Computed effects of substitutions in a nanobody against the VgrG protein of Thioploca ingrica

The target was the type VI secretion system tip protein VgrG from Thioploca ingrica, possibly a single domain of it. Residues are numbered sequentially along each chain.

Target sequence: MNAPVFTQDNLLITVHSPLGENQLLFKNLQGEEQLSGLFHFQLELLSESRRIDFNDILGKPLTVQIQFAPEHTRYLHGIVTRFAQADTDSRFTTYYADIRPWLWQLTR

Starting nanobody, the first baseline: DVQLVESGGGLVQAGGSLRVSCAASGRNVSNSIMGWFRQAPGKEREFVAAINPFNGNTYYADSVKGRFTISRDSAKNTVYLQMNSLKPEDTAVYYCAAARSGSGNVRAFDYNVDYWGQGTQVTVSS

The predicted pose of the binder on its target:
Amino acid sequence: MNAPVFTQDNLLITVHSPLGENQLLFKNLQGEEQLSGLFHFQLELLSESRRIDFNDILGKPLTVQIQFAPEHTRYLHGIVTRFAQADTDSRFTTYYADIRPWLWQLTR
Amino acid sequence: DVQLVESGGGLVQAGGSLRVSCAASGRNVSNSIMGWFRQAPGKEREFVAAINPFNGNTYYADSVKGRFTISRDSAKNTVYLQMNSLKPEDTAVYYCAAARSGSGNVRAFDYNVDYWGQGTQVTVSS
């Protein structure tokens, strides 16, 4: 029922994953967050690697850092529930990752 | 309505140095990843360098690493490219570029550019 919009002025979004820095680069975010803090987001991510081992990312923590200003940052702490490889161009392979809150796992 | 104005281009001998500047204006430009591209005659525009306005992270094309330094003056919303050890193959029009909002990853800057400057010519004579 809620469709929060993350695209606003002054937003910089970075993804932090267990693969390490510069392995998954944020491109796009789509999804929703309820007032309770439950969320389901699909991330469009870029990587120079065509050979990401899905076991290194599925079921693992993934944090979305949303920076509004130098001293104002929001973090979304989630678990990767889906991970898919898509198109490759000359430099990057596109991946999609679905994330949900850690607490979502406890409700299963 | 972001405007980017480059300056500082010119003629320089091989081995020399030159600094180009980009003054940015417009709403919320202080939060933009900014960087430089260049285009030599008959070639495609290519990425040179980018800088993140919050953490100062930088990213460089392999062809300029160790020779070029990107920096930012947040008080003036100005980005600089210090070019040292210049070579004739560095001859190009240098374009300032900015992403308004979105990815905070400097490595993907070239996929996120929303605004371009008019360019400044840099010519390196042999």

All structures and outcomes reported here were computed, from predicted complexes judged at the binding interface, and none was measured.

The first mutant combined Arg100→Asn + Arg107→Asp + Tyr111→Met, all in CDR3. In the baseline, Arg100 had no steady target contact, Arg107 packed on target Asn22 and hydrogen-bonded through its backbone to Arg91, and Tyr111 packed on Leu46, Asp89 and Phe92 and hydrogen-bonded to Asp89. The combination was predicted to be damaging, and the baseline was kept. The mutant complex was not placed confidently, so its contacts could not be read. Methionine cannot replace tyrosine's hydrogen bond, but the triple change does not show which substitution mattered.

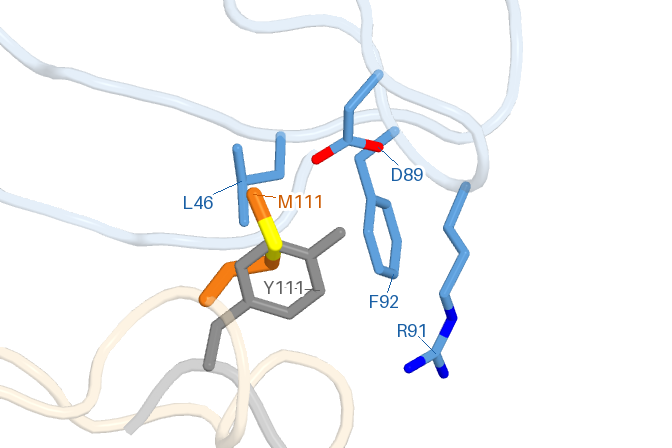
Close-up of Tyr111→Met (old side chain gray, new one orange) with target residues Leu46, Asp89, Arg91 and Phe92 in blue. Dashes in these pictures mark polar contacts in a single prediction; the text goes by what most predictions agree on, which may be fewer bonds.

The second mutant carried Gly102→Ala alone. Gly102, in CDR3, paired backbone to backbone with target Leu11 and Ile13. Predicted binding was reduced, and the baseline stood. No reliable position was predicted for the new complex. The likely reason is size: even one added methyl group may crowd this closely paired strand.

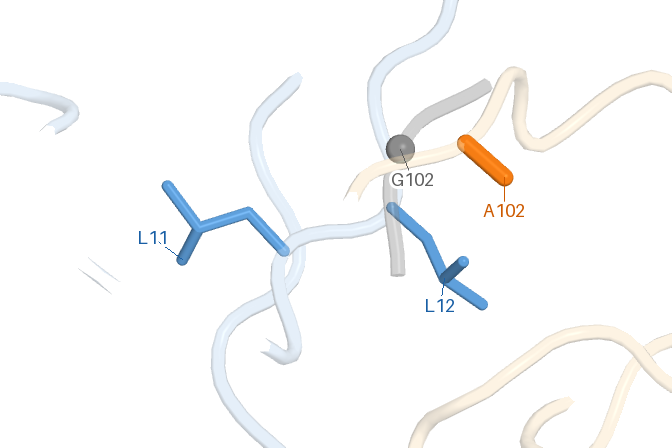
Close-up of Gly102→Ala with target residues Leu11 and Leu12.

Gly104→Arg was tested next. Gly104 also lies in CDR3, where its backbone hydrogen-bonded with that of target Ile13. Predicted affinity fell and the substitution was dropped. The arrangement of the mutant was uncertain, but a long, charged side chain in place of a hydrogen atom probably left too little room for the backbone pairing.

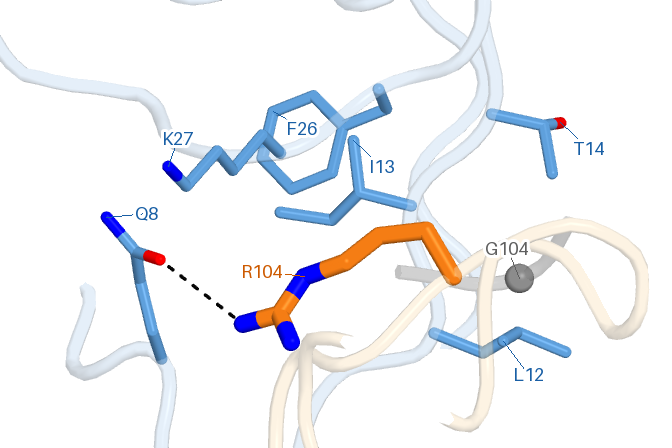
Close-up of Gly104→Arg with target residues Gln8, Leu12, Ile13, Thr14, Phe26 and Lys27.

Attention then moved to CDR1, with Asn28→Gly + Asn31→Ile. Asn28 hydrogen-bonded to target Asp9 and Asn10 and packed on Asp9, while Asn31 packed on Asn10. The pair was predicted to be damaging and was not carried forward. The complex lacked a dependable pose. Neither glycine nor isoleucine has a polar side chain to offer this polar patch, which may explain the loss, though the two effects were not separated.

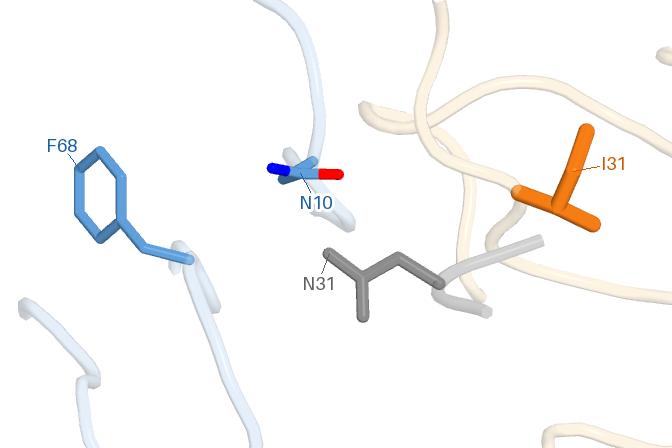
Close-up of Asn31→Ile, with the mutant laid onto the earlier design's pose, and target residues Asn10 and Phe68.

A CDR3 mutant joined Gly102→Ser + Gly104→Arg + Asn105→Ile. The two glycines supplied the backbone pairing already described, and Asn105 packed on target Leu25 while its side chain hydrogen-bonded to the backbone of Phe26. Predicted binding was again reduced, leaving the baseline unchanged. The new contacts could not be assigned with confidence. Gly104→Arg had been damaging alone, so the contributions of the other two remain open.

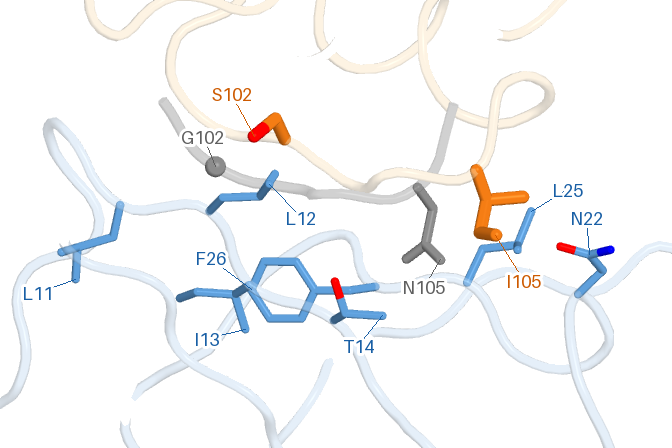
Close-up of Gly102→Ser and Asn105→Ile with target residues Leu11, Leu12, Ile13, Thr14, Asn22, Leu25 and Phe26.

In CDR2, Phe54→Leu replaced an aromatic ring that packed on target Leu12, Gln67, Ala69 and Pro70. This substitution was predicted to be advantageous, and Leu54 entered the baseline. Leucine packed on the same four residues, so the contact list does not explain the gain; it shows only that an aliphatic side chain can cover this surface without an aromatic ring.

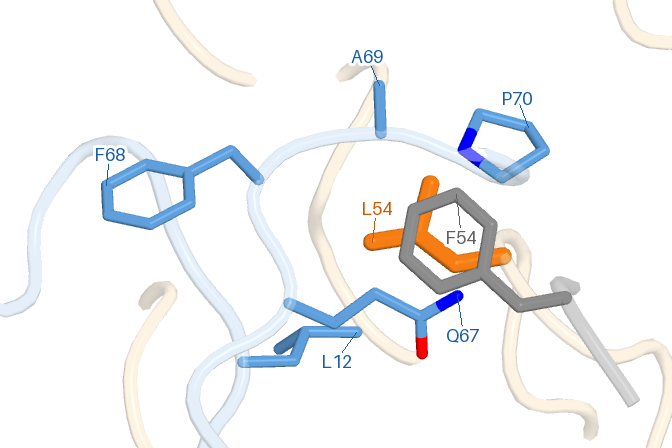
Close-up of Phe54→Leu with target residues Leu12, Gln67, Phe68, Ala69 and Pro70.

Gly104→Arg was then repeated on the Leu54 baseline, where Gly104 still paired with the backbone of target Ile13. Predicted affinity fell sharply, and the substitution was again rejected. As before, the mutant could not be placed with confidence. The bulk of arginine remains the likely cause, and Leu54 did not relieve it.

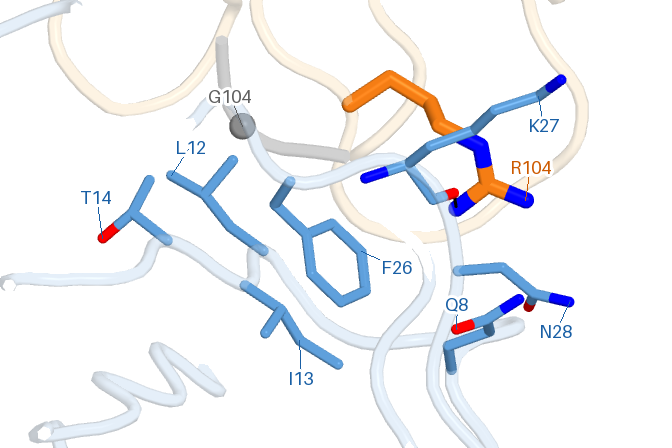
Close-up of Gly104→Arg on the Leu54 baseline with target residues Gln8, Leu12, Ile13, Thr14, Phe26, Lys27 and Asn28.

The next mutant brought together Ser32→Arg in CDR1, Tyr59→Glu beside CDR2 and Ser103→Thr in CDR3. Ser32 had no steady contact, Tyr59 hydrogen-bonded to target Arg91, and Ser103 packed on Phe26 and hydrogen-bonded to its backbone. Predicted binding was reduced, and none of the three was kept. Arg32 and Glu59 made no steady contact, Thr103 shifted onto Lys27, and Asn31 lost a hydrogen bond to the backbone of Phe68. The lost hydrogen bonds probably contributed, but no single substitution can be blamed.

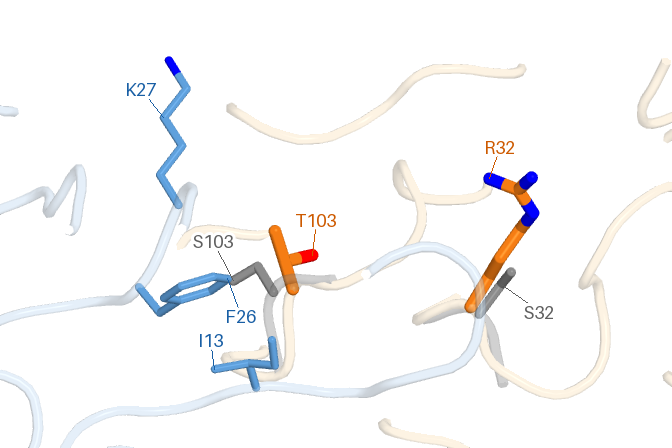
Close-up of Ser103→Thr and Ser32→Arg with target residues Ile13, Phe26 and Lys27.

Val29→Ser in CDR1 was paired with Ala108→Leu in CDR3. Val29 touched nothing steadily, whereas Ala108 packed on target Phe92. The pair was predicted to be strongly advantageous, and both substitutions joined the baseline. Leu108 packed on Leu25, Leu46 and Phe92; Asn28 regained a hydrogen bond to Asn10, and Ile33 packed on Leu12, although Tyr111 no longer packed on Asp89. The larger hydrophobic side chain at 108 is a plausible source of the gain, but Ser29, which made no contact, was not tested apart from it.

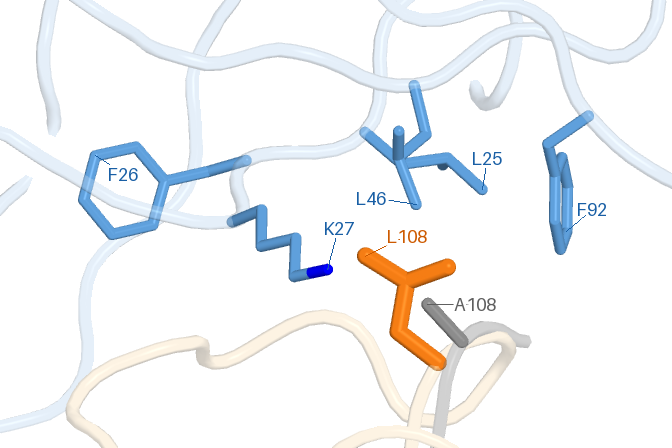
Close-up of Ala108→Leu with target residues Leu25, Phe26, Lys27, Leu46 and Phe92.

Three CDR3 substitutions followed together: Gly102→Leu + Ser103→Phe + Asp110→Gln. Gly102 paired with the backbone of target Ile13, Ser103 packed on and hydrogen-bonded to Phe26, and Asp110 formed a salt bridge with Arg91. The combination was predicted to be severely damaging, and the baseline was retained. Its pose was unreliable. Glutamine has no charge with which to keep the salt bridge, a probable part of a loss that cannot be divided among the three.

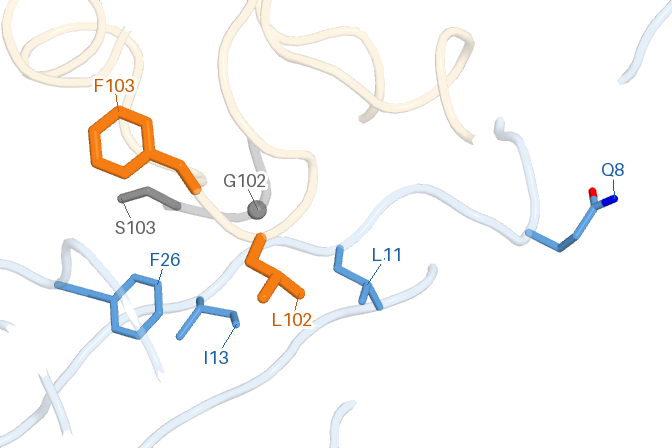
Close-up of Gly102→Leu and Ser103→Phe with target residues Gln8, Leu11, Ile13 and Phe26.

Asn55→Asp + Tyr59→Arg + Leu108→Arg came next. Asn55 and Tyr59 made only marginal contact with target Gln67 and Arg91, respectively, while Leu108 packed on Leu25, Leu46 and Phe92. Predicted affinity fell sharply and nothing was carried forward. The mutant's contacts were unresolved. Placing a charged arginine against the largely hydrophobic surface around 108 is the likeliest problem, though this too was a joint test.

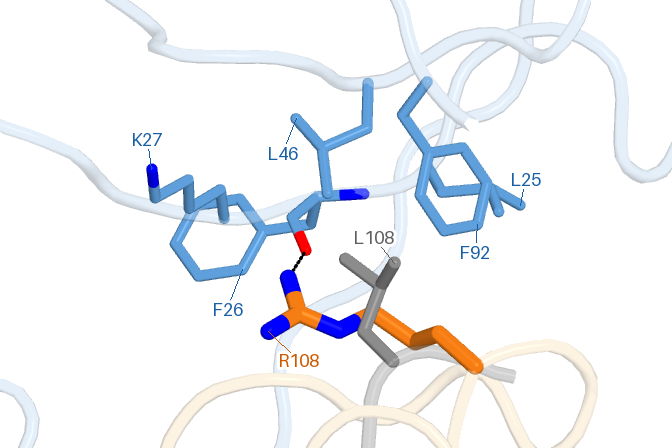
Close-up of Leu108→Arg with target residues Leu25, Phe26, Lys27, Leu46 and Phe92.

Asn55→Asp was also examined alone, starting from the same slight contact with target Gln67. It was predicted to be tolerated, with binding essentially unchanged, and the baseline kept Asn55. Asp55 packed on Gln67. An acidic side chain of similar size evidently suits this edge about as well as a neutral one.

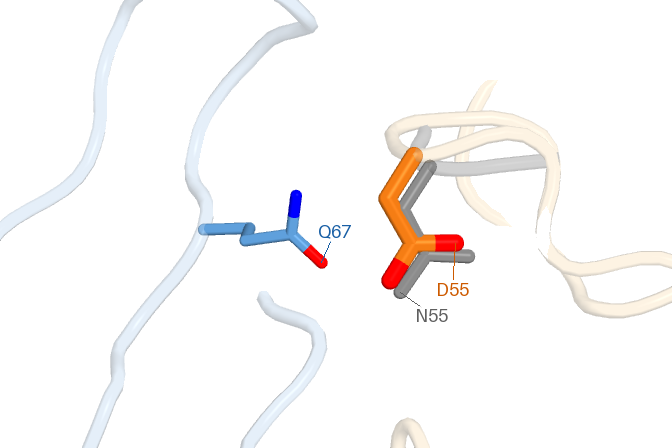
Close-up of Asn55→Asp with target residue Gln67.

Ile33→Gln in CDR1 was joined to Gly104→Lys in CDR3. Ile33 packed on target Leu12, and Gly104 kept its backbone pairing with Ile13. This mutant was predicted to be severely damaging and was discarded. No trustworthy arrangement emerged. Lysine, like arginine, brings length and charge to a position held by glycine, which probably accounts for at least part of the fall; the share due to Gln33 is unknown.

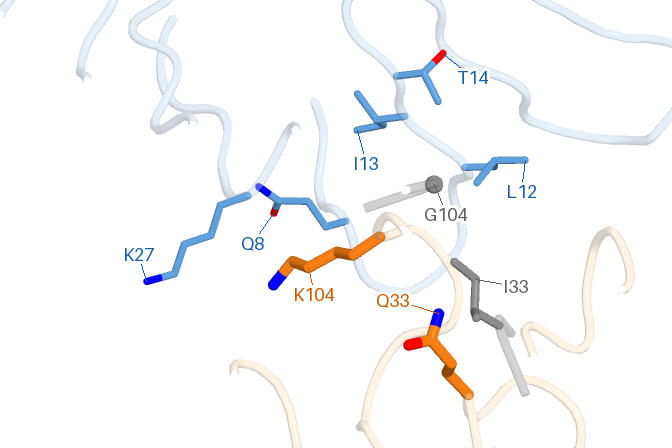
Close-up of Gly104→Lys and Ile33→Gln with target residues Gln8, Leu12, Ile13, Thr14 and Lys27.

A further mutant carried Asn31→Phe + Arg100→Tyr. The side chain of Asn31 hydrogen-bonded to the backbones of target Asn10 and Phe68 and packed on Asn10, while Arg100 made no steady contact. Predicted binding was greatly reduced, so the baseline stayed in place. The complex could not be positioned confidently. Phenylalanine cannot form asparagine's hydrogen bonds, a likely contributor, although Tyr100 was not assessed separately.

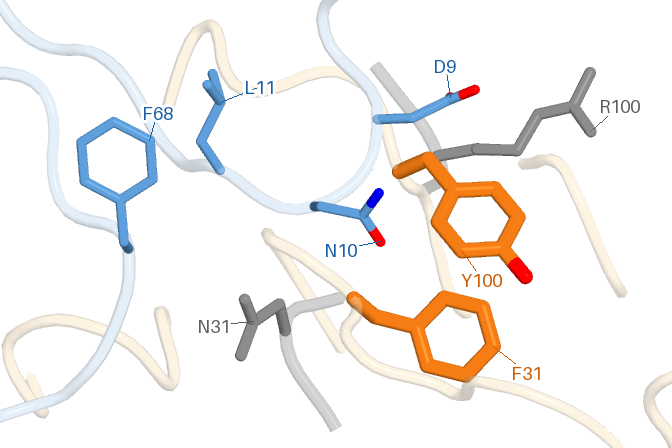
Close-up of Asn31→Phe and Arg100→Tyr, with the mutant laid onto the earlier design's pose, and target residues Asp9, Asn10, Leu11 and Phe68.

Ser32→Arg + Asn55→Asp + Ser103→Thr were then combined. Ser32 had no steady contact, Asn55 grazed target Gln67, and Ser103 packed on Phe26 and hydrogen-bonded to its backbone. The set was predicted to be advantageous, and all three substitutions entered the baseline. Thr103 preserved both serine contacts, Arg32 lightly touched Leu12, and Asp55 still grazed Gln67. Ile33 lost its packing on Leu12, and Leu54 lost a backbone hydrogen bond to Gln67. These contacts do not account for the gain.

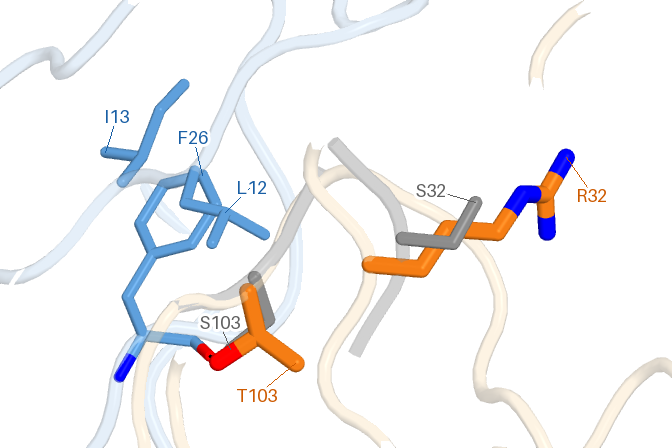
Close-up of Ser103→Thr and Ser32→Arg with target residues Leu12, Ile13 and Phe26.

Leu108→Ile + Asp110→Arg altered two CDR3 contacts: the packing of Leu108 on target Leu25, Leu46 and Phe92, and the salt bridge from Asp110 to Arg91. The pair was predicted to be severely damaging and was rejected. Its pose was not dependable. Isoleucine remains hydrophobic, so the likelier culprit is Arg110, which sets like charges against each other, but the pair was not split.

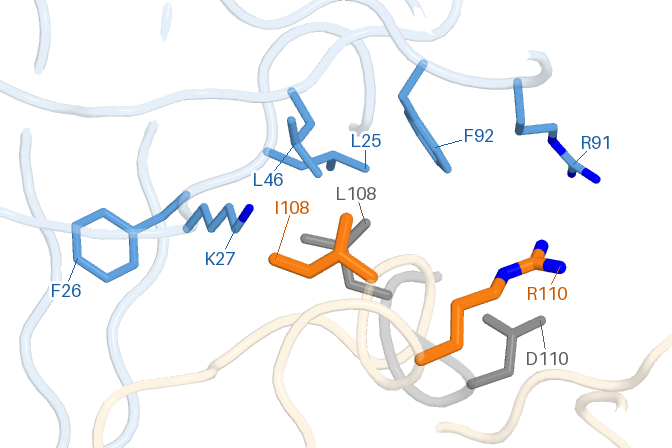
Close-up of Leu108→Ile and Asp110→Arg with target residues Leu25, Phe26, Lys27, Leu46, Arg91 and Phe92.

Thr103→Ile + Tyr111→Ile exchanged two polar groups for aliphatic ones. Thr103 packed on and hydrogen-bonded to target Phe26, and Tyr111 hydrogen-bonded to Asp89. Predicted affinity neither rose nor fell appreciably, and the baseline was left as it was. Ile103 packed on Lys27 and Ile111 on Phe92; Arg100 gained a hydrogen bond to the backbone of Lys27, and Asn105 exchanged its bond to Phe26 for one to Asn22. New contacts may have offset those lost.

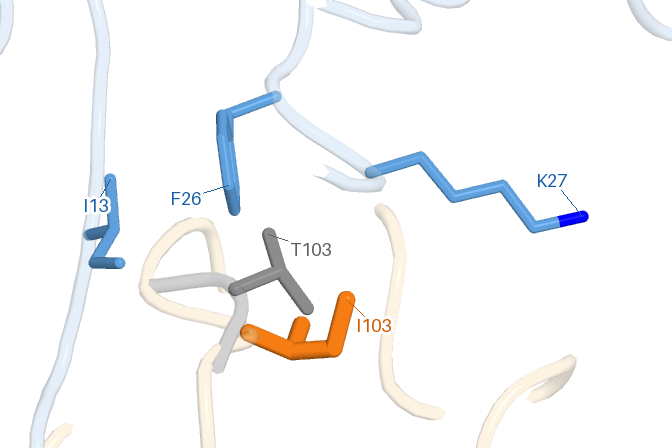
Close-up of Thr103→Ile with target residues Ile13, Phe26 and Lys27.

Ser30→Gly in CDR1 was combined with Asn105→Thr + Asp110→Glu in CDR3. Ser30 had no steady contact, Asn105 packed on target Leu25 and hydrogen-bonded to the backbone of Phe26, and Asp110 held its salt bridge to Arg91. Predicted binding dropped steeply, and the baseline was unchanged. Yet Thr105 and Glu110 reproduced the old contacts, while Arg107 packed on Leu25 and Leu108 on Lys27. The contacts therefore leave this large loss unexplained.

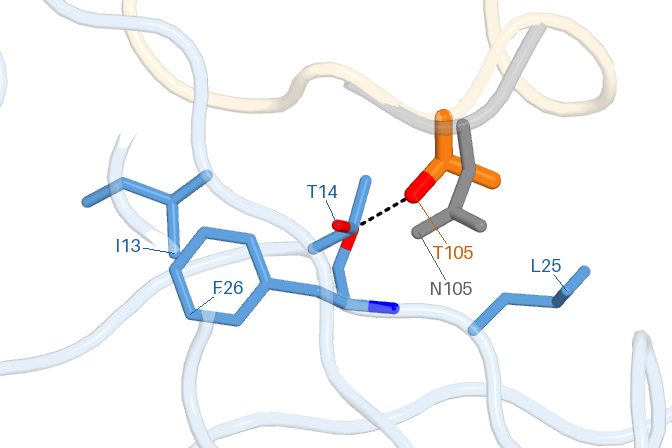
Close-up of Asn105→Thr with target residues Ile13, Thr14, Leu25 and Phe26.

The best design overall was the baseline carrying Val29→Ser, Ser32→Arg, Phe54→Leu, Asn55→Asp, Ser103→Thr and Ala108→Leu. It was predicted to be far better than the starting nanobody.

Best design: DVQLVESGGGLVQAGGSLRVSCAASGRNSSNRIMGWFRQAPGKEREFVAAINPLDGNTYYADSVKGRFTISRDSAKNTVYLQMNSLKPEDTAVYYCAAARSGTGNVRLFDYNVDYWGQGTQVTVSS

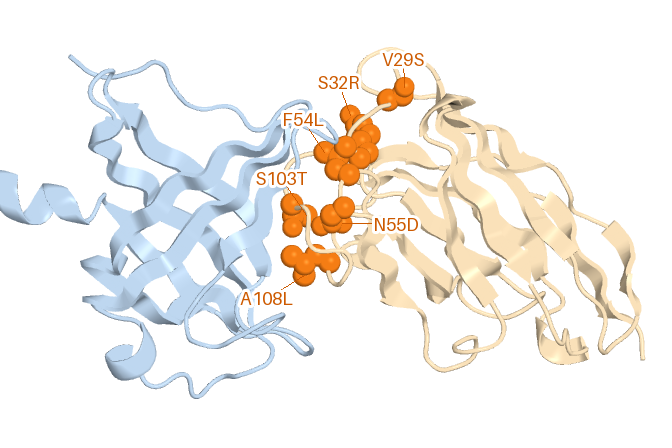
The whole final complex, with the target in pale blue, the binder in pale orange and the side chains that differ from the start as orange spheres.

Taken together, the predictions favor a compact CDR3 backbone against target residues 11 to 13, with glycine at binder positions 102 and 104. Alanine at 102 and arginine at 104 were each damaging alone, and no larger residue at either site appeared in a successful mutant. Position 108 favors a hydrophobic side chain, with leucine covering Leu25, Leu46 and Phe92; arginine there is best avoided, although it was tested only in combination. At 54, leucine was preferred to phenylalanine. Asn28 and Asn31 supply polar contacts around Asn10, and their replacements failed only in mutants with other changes. Asp110 is best kept to pair with Arg91: the neutral, reversed-charge and longer acidic replacements all accompanied large predicted losses, though never alone. Asn105 also appears worth keeping, with the same reservation. Positions 55, 103 and 111 look more permissive: aspartate was neutral at 55, threonine at 103 belonged to an improved set, and isoleucine at 103 and 111 together was tolerated.